# Tuning a nanobody against a phage membrane lipoprotein

The target's only histidine stands at the end of a helix, on a mostly helical surface where methionines and other nonpolar residues mingle with glutamines. This target is a membrane lipoprotein from an unclassified Caudoviricetes phage, possibly just one domain of it, and the binder is a 119-residue nanobody.

Target sequence: MMNKLLILIAALSTPAMAEPVSCDAIGQVAESIMMARQAEQPISKVMALVDGHGMSAVKPLVIEAYKRSSYSTESYQKKAIAEFRNDIELICYEGK

Starting nanobody: EVQLVESGGGVVQPGGSLRLSCAASGSTFSPNFMAWYRQAPGKQRELVALINTARFIKSADSVKGRFTISRVNAKDTVYLQMNSLRPEDTALYYCYMLKITLKDLDEYWGQGTLVTVSS

The two are predicted to dock like this:
């Protein structure tokens, strides 16, 4: 699990991308994915959007988000989103 | 409801440049993605470039080094700077937004702006 996320963060941060990717930018991708999870969007819908946007590299991130619980109260949803984003940003900073 | 209005398309010679603009009506404060797609006659619609609110960028390999996507979040406006244009860049270019909230995943498409690259 952590090895896959470390590989993903490194791939998104490498010069192979059109521009250098900040940990803030990667964090917002994670935030958006967890928002979809907390909105209880079907994972198949999210995976299709990721494919349609040429973002197949973030599929492991979608999987990790969907392994986490979703919640019915907005305060807990927001906490889950912030925690997931923070976890991904931490990995990003560690890989620098 | 978000409406997307593209502008900047036209006819240009190979090697020329164009700048496309897309303005979103309606303010969004949540994270979103904006993108440019294109569709040439007889081909499937394909991603050209995408950018999120924090400027995560992904571009198609076919346009890397020639096209640059950018955005001004205060105006909800996305741009595509297209340099070194080739005949194969001829297509209808569509603005796209993916708006993500705790309630919905909403997709919005513009009407398209035509880019023709011909000698």
């Amino acid at each position: 699990m952590m090895n896959k996320l470390l590989i993903l963060i490194a791939a998104l941060s490498t010069p192979a991308m059109a521009e250098p990717v900040s940990c803030d930018a990667i964090g917002q991708v994670a935030e958006s994915i967890m928002m979809a999870r907390q909105a209880e969007q079907p994972i198949s819908k999210v995976m299709a959007l990721v494919d349609g946007h040429g973002m197949s590299a973030v599929k492991p991130l979608v999987i990790e988000a969907y392994k986490r619980s979703s919640y019915s109260t907005e305060s807990y949803q927001k906490k889950a989103i912030a925690e997931f984003r923070n976890d991904i940003e931490l990995i990003c900073y560690e890989g620098k | 409801e978000v409406q997307l209005v593209e502008s900047g398309g036209g006819v240009v010679q190979p090697g020329g440049s164009l700048r496309l603009s897309c303005a979103a009506s309606g303010s969004t404060f949540s994270p979103n993605f904006m993108a440019w797609y294109r569709q040439a006659p007889g081909k499937q619609r394909e991603l050209v470039a995408l950018i999120n609110t924090a400027r995560f960028i992904k571009s198609a390999d076919s346009v890397k080094g020639r096209f640059t996507i950018s955005r001004v979040n205060a105006k909800d406006t996305v741009y595509l700077q297209m340099n070194s244009l080739r005949p194969e860049d001829t297509a209808l270019y569509y603005c796209y937004m993916l708006k993500i909230t705790l309630k919905d995943l909403d997709e919005y498409w513009g009407q398209g702006t035509l880019v023709t690259v011909s000698s």

Every structure and binding effect described here is computed, and nothing has been measured. Numbering runs sequentially along each chain, without an antibody scheme.

In the starting model, the nanobody's CDR2 lies against the target's Gln28, its CDR3 stretches across Met35 and Leu49, and its Tyr37 and Tyr96 hydrogen-bond to the target's His53. Each candidate mutates the reference, meaning the best design so far, and is compared with it.

## 1. N32D

Asn32, in the binder's CDR1, has no steady contact with the target. For the N32D variant, predicted binding is essentially unchanged, and the reference stays. The aspartate only grazes the target's Ser32. Hydrogen bonds from the binder's Asn52 and Thr53 backbone to the target's Gln28 drop out, at no evident cost.

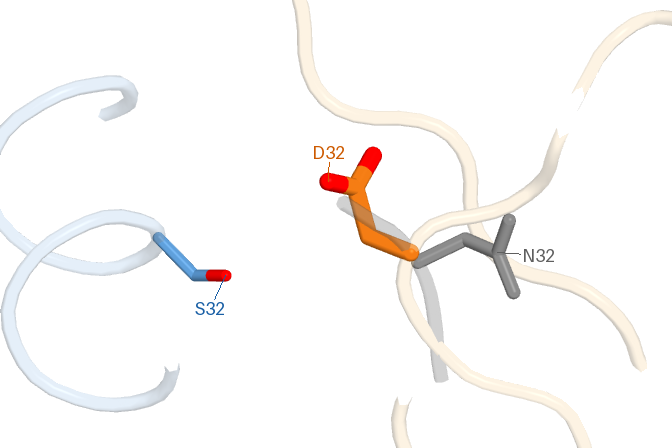
Close-up of N32D near the target's Ser32, with the old side chain gray, the new one orange and the target blue. Only one of the repeated predictions is pictured each time, with dashes for its possible hydrogen bonds; the text goes by what most predictions agree on, which may be fewer bonds.

## 2. T101W

The binder's Thr101, in CDR3, brushes the target's Met35 and Ala39. With T101W, predicted affinity falls below the reference, so threonine stays. The large ring makes only the same faint contacts. The binder's Asp104 gains a hydrogen bond to the target's Gln41, while its Leu105 leaves Leu49. The bulk may shift the loop without burying useful surface.

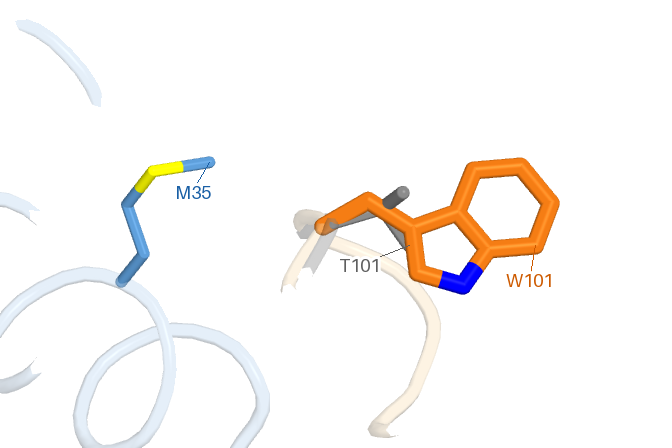
T101W beside the target's Met35.

## 3. K103E

Lys103, also in CDR3, skims the target's Ala39 and Gln41. If K103E is tested, it should come out level with the reference, which stands. Glutamate touches the same pair just as lightly. Indifference to a charge reversal suggests that this side chain mostly faces solvent.

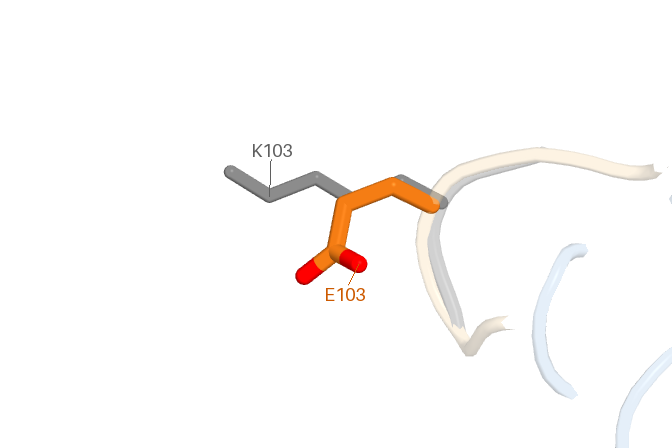
K103E, with no target residue close enough to draw.

## 4. P31L

Pro31, in the binder's CDR1, rests against the target's Gln28. The P31L variant is predicted to bind better and becomes the reference. Leucine keeps Gln28 and reaches the target's Glu31, Ser32 and Met35, probably covering helix surface that the compact proline leaves open. In CDR3, Leu102 also meets the target's Met35, and Asp104 forms a salt bridge with its Lys45.

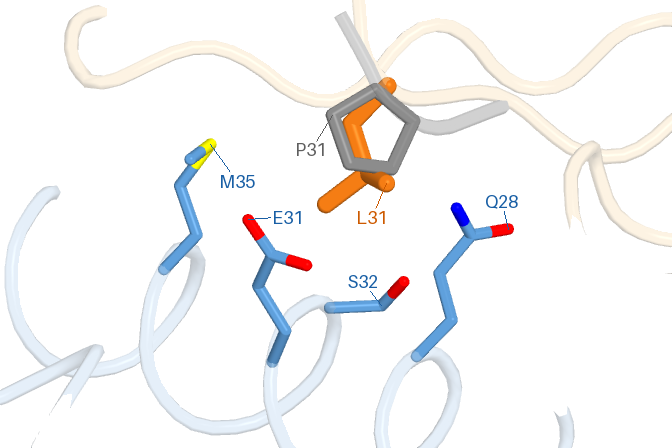
P31L with the target's Gln28, Glu31, Ser32 and Met35.

## 5. L105G

The binder's Leu105, in CDR3, nestles among the target's Ala36, Gln41 and Leu49. Predicted affinity drops sharply with L105G, and leucine stays. The variant has no reliable modelled placement, so its contacts cannot be read. Glycine presumably removes a nonpolar anchor and loosens the loop as well.

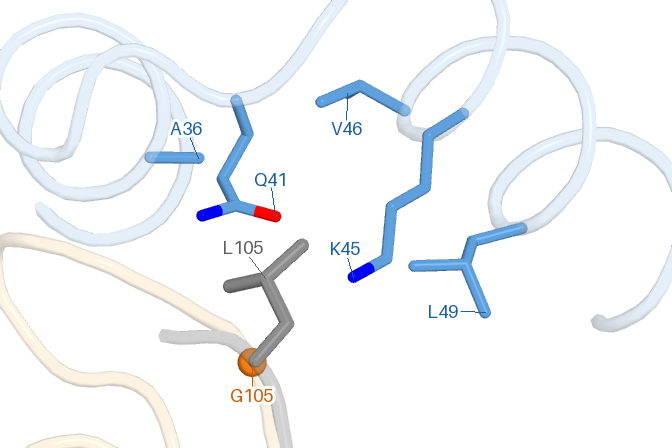
L105G laid onto the earlier design's pose, with the target's Ala36, Gln41, Lys45, Val46 and Leu49.

## 6. T53E

Thr53, in the binder's CDR2, hydrogen-bonds to the target's Gln28 through both backbone and side chain. T53E is expected to come out behind the reference and is set aside. Glutamate keeps both bonds, and the binder's Phe33 gains contact with the target's Ser32, so the contacts do not explain the decline.

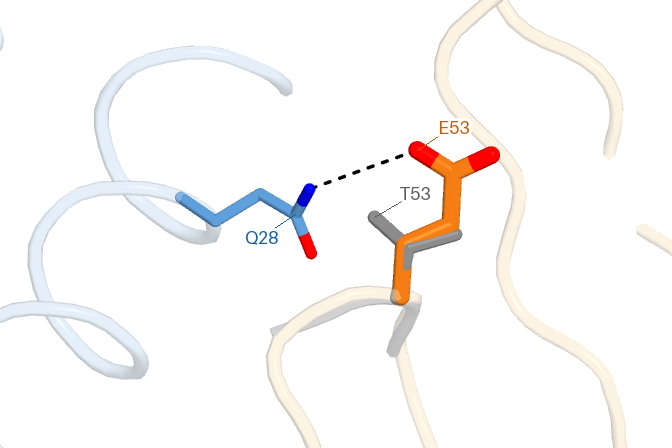
T53E beside the target's Gln28.

## 7. D104G

Asp104, in CDR3, makes a hydrogen bond to the target's Gln41 and a salt bridge with its Lys45. For D104G, the modelled interface is stronger, and the mutation joins P31L in the reference. Glycine merely grazes the target's Ala39 and Gln41, and the binder's Leu105 loses Leu49, so contacts alone cannot account for the gain. Exposed salt bridges often contribute little, and glycine may let the loop turn more comfortably.

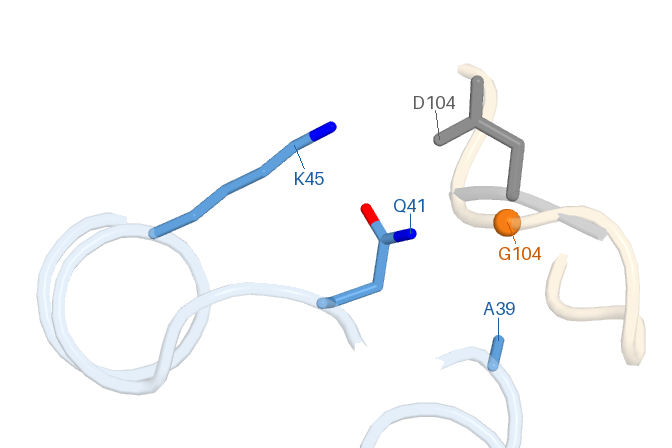
D104G near the target's Ala39, Gln41 and Lys45.

## 8. I100T

The binder's Ile100, in CDR3, lies against the target's Ser32 and Met35. I100T leaves predicted affinity far below the reference and is dropped. Threonine holds only Met35, and the binder's Leu102 loses its own contact with that methionine. A smaller, more polar side chain probably undermines the nonpolar cluster here.

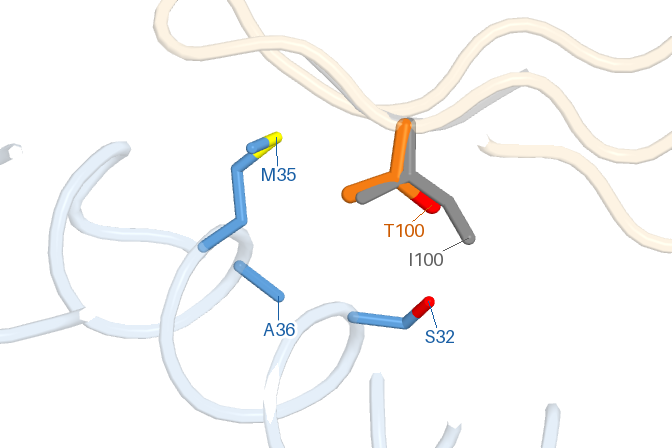
I100T with the target's Ser32, Met35 and Ala36.

## 9. K58V

Lys58, in the binder's CDR2, leans on the target's Met55. If tested, K58V should come out ahead of the reference, and it is carried forward with P31L/D104G. Valine settles against the target's Gly54. The binder's Phe33 picks up the target's Ser32 and Met55, although its Tyr37 stops resting against His53. A short, uncharged side chain may suit this spot by leaving Met55 accessible to the phenylalanine.

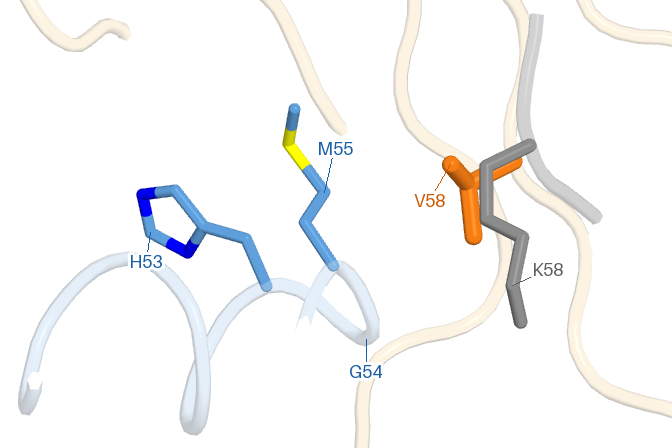
K58V with the target's His53, Gly54 and Met55.

## 10. L102V

Leu102, in CDR3, spans the target's Met35, Glu74 and Gln77. The L102V variant is predicted to bind worse, so leucine remains. Valine keeps only Gln77, and the binder's Leu50 loses the target's Met55. Though still nonpolar, valine seems too short to bridge the two helices.

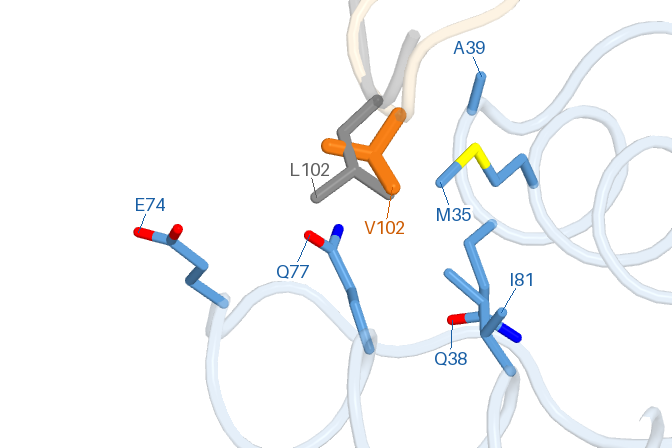
L102V among the target's Met35, Gln38, Ala39, Glu74, Gln77 and Ile81.

## 11. L31W

The binder's Leu31 now covers the target's Gln28, Glu31 and Met35. Predicted affinity is greatly diminished by L31W, and the reference holds. Tryptophan retains only Gln28. The binder's Leu102 loses the target's Met35, while its Tyr37 returns to His53. Taken with P31L, this suggests a matter of fit: proline reaches too little, and a broad, rigid ring cannot settle where leucine does.

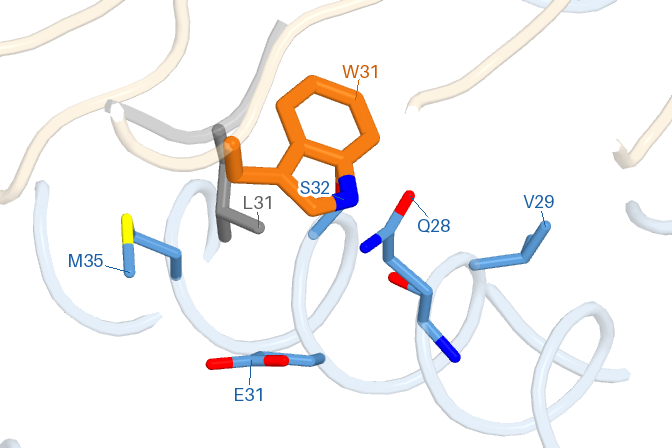
L31W with the target's Gln28, Val29, Glu31, Ser32 and Met35.

## 12. N52Q

Asn52, in the binder's CDR2, sits against the target's Gln28 and hydrogen-bonds to it. N52Q is expected to trail the reference and is not kept. Glutamine instead touches the target's Val29 and bonds to its Ser32. The binder's Thr53 loses its backbone bond to Gln28, Ala54 leaves Asp24, and Leu31 leaves Met35. Its Tyr37 and Ile100 gain contacts with the target's His53 and Ala36, respectively, but the extra methylene appears to push CDR2 out of register.

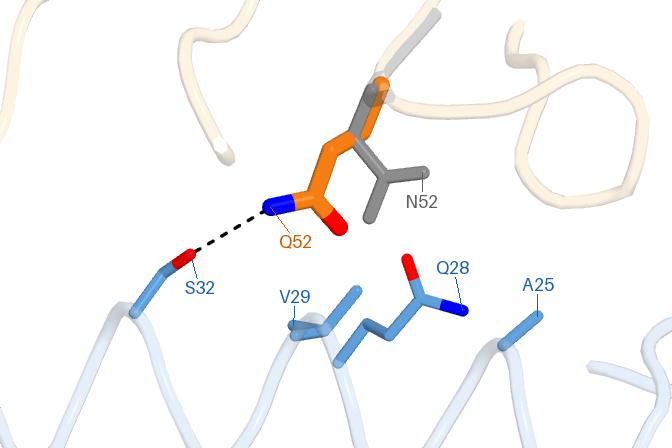
N52Q with the target's Ala25, Gln28, Val29 and Ser32.

## 13. L98Y

Leu98, in the binder's CDR3, presses against the target's Leu49. For L98Y, modelled binding is much weaker, and leucine stays. Tyrosine gives up Leu49 and only brushes the target's His53. A larger ring with a polar tip probably cannot reproduce the snug pairing of two leucines.

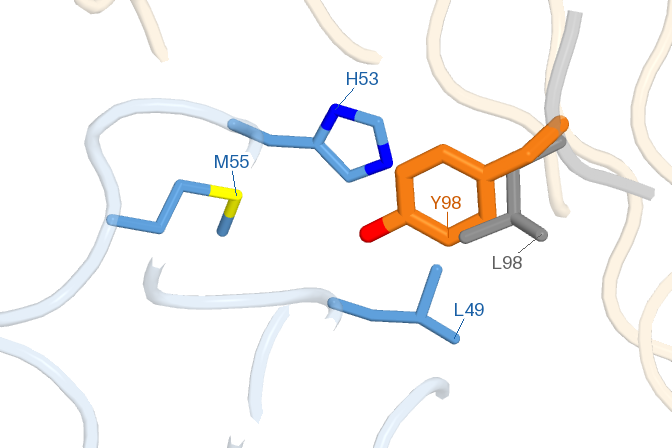
L98Y with the target's Leu49, His53 and Met55.

## 14. F56W

The binder's Phe56, in CDR2, covers the target's Val21, Ala25, Val29 and Met55. With F56W, predicted affinity is retained, and the reference is unchanged. Tryptophan trades Val21 for the target's Leu12 and Val58, and hydrogen-bonds to the Leu12 backbone. The binder's own Val58 leaves the target's Gly54, while its Tyr37 regains close contact with His53. This nonpolar patch seems roomy enough for either ring.

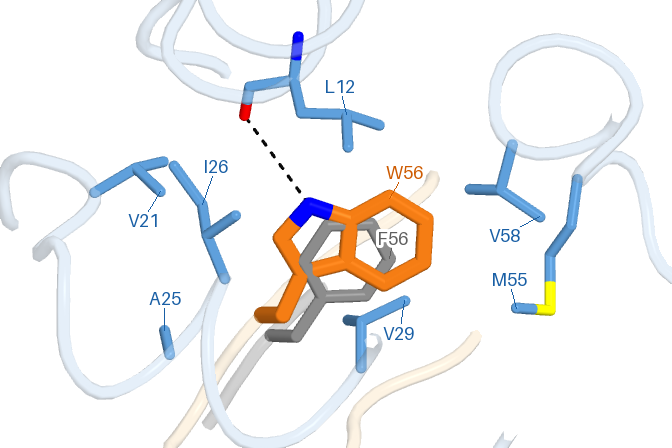
F56W among the target's Leu12, Val21, Ala25, Ile26, Val29, Met55 and Val58.

## 15. L98E

The binder's Leu98 is still paired with the target's Leu49. If tested, L98E should fall far behind the reference, so it is discarded. No dependable binding arrangement emerges for it. Burying a carboxylate against leucine is likely costly and, together with L98Y, this points to a need for a medium-sized aliphatic side chain.

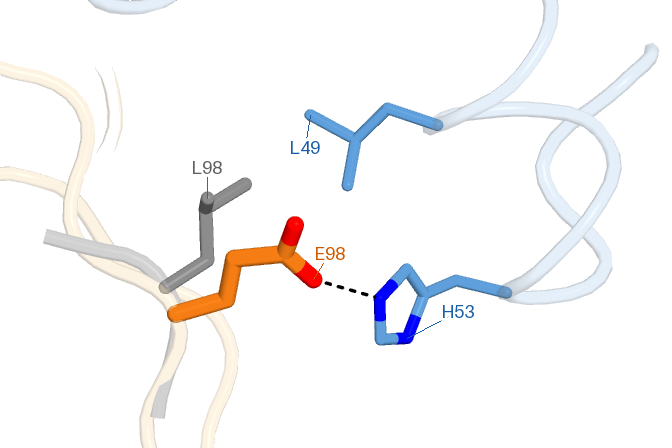
L98E near the target's Leu49 and His53.

## 16. E107N

Glu107, in CDR3, has only a glancing contact with the target's Leu49. The E107N variant is predicted to bind about as well as the reference, which stays. Asparagine touches Leu49 just as faintly, suggesting that the charge matters little at this edge.

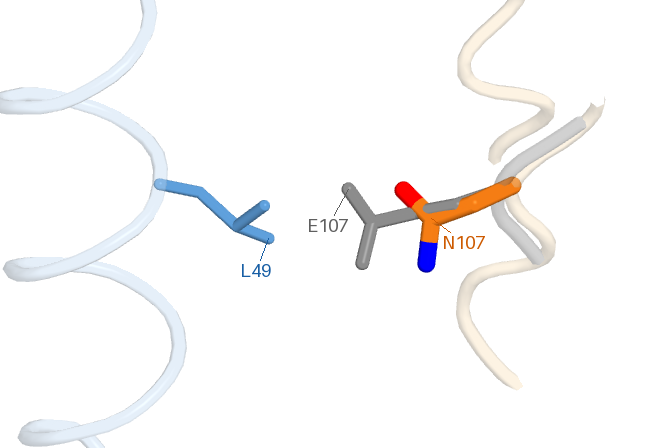
E107N beside the target's Leu49.

## The resulting design

The best design is P31L/K58V/D104G. It is predicted to bind far better than the starting nanobody, and its interface is modelled with confidence.

Final nanobody: EVQLVESGGGVVQPGGSLRLSCAASGSTFSLNFMAWYRQAPGKQRELVALINTARFIVSADSVKGRFTISRVNAKDTVYLQMNSLRPEDTALYYCYMLKITLKGLDEYWGQGTLVTVSS

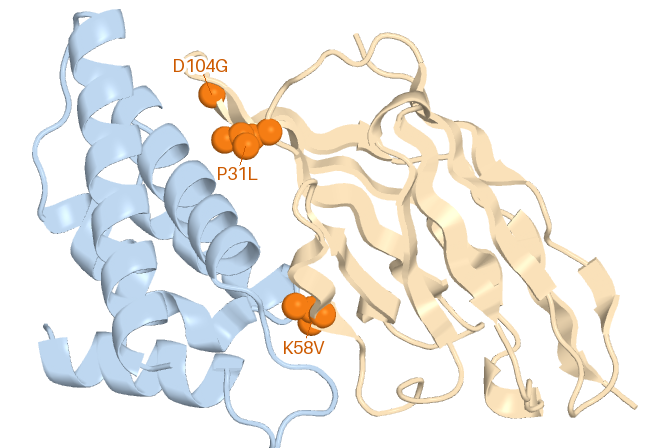
The whole final complex, with the target pale blue, the binder pale orange and the side chains that differ from the start as orange spheres.

## What this target wants from a binder

The predictions favor well-fitted aliphatic side chains. The binder's Leu31, Ile100 and Leu102 surround the target's Met35, its Leu98 meets Leu49, and its Leu105 rests against Gln41 and Lys45. Around the target's Met55, they favor valine over lysine at binder position 58 and accept phenylalanine or tryptophan at 56.

At the target's Gln28, the predictions prefer the binder's short polar Asn52 and Thr53 to longer replacements. Its Tyr37 and Tyr96 hydrogen-bond to the target's His53, though no candidate tests them. Glycine at binder position 104 is favored over a salt-bridging aspartate, while positions 32, 103 and 107 tolerate the charge changes tried.

The predictions argue against tryptophan at binder positions 31 and 101, tyrosine or glutamate at 98, and smaller side chains at 100, 102 and 105. Matching the shape of the target's nonpolar patches appears to matter more than adding bulk or charge.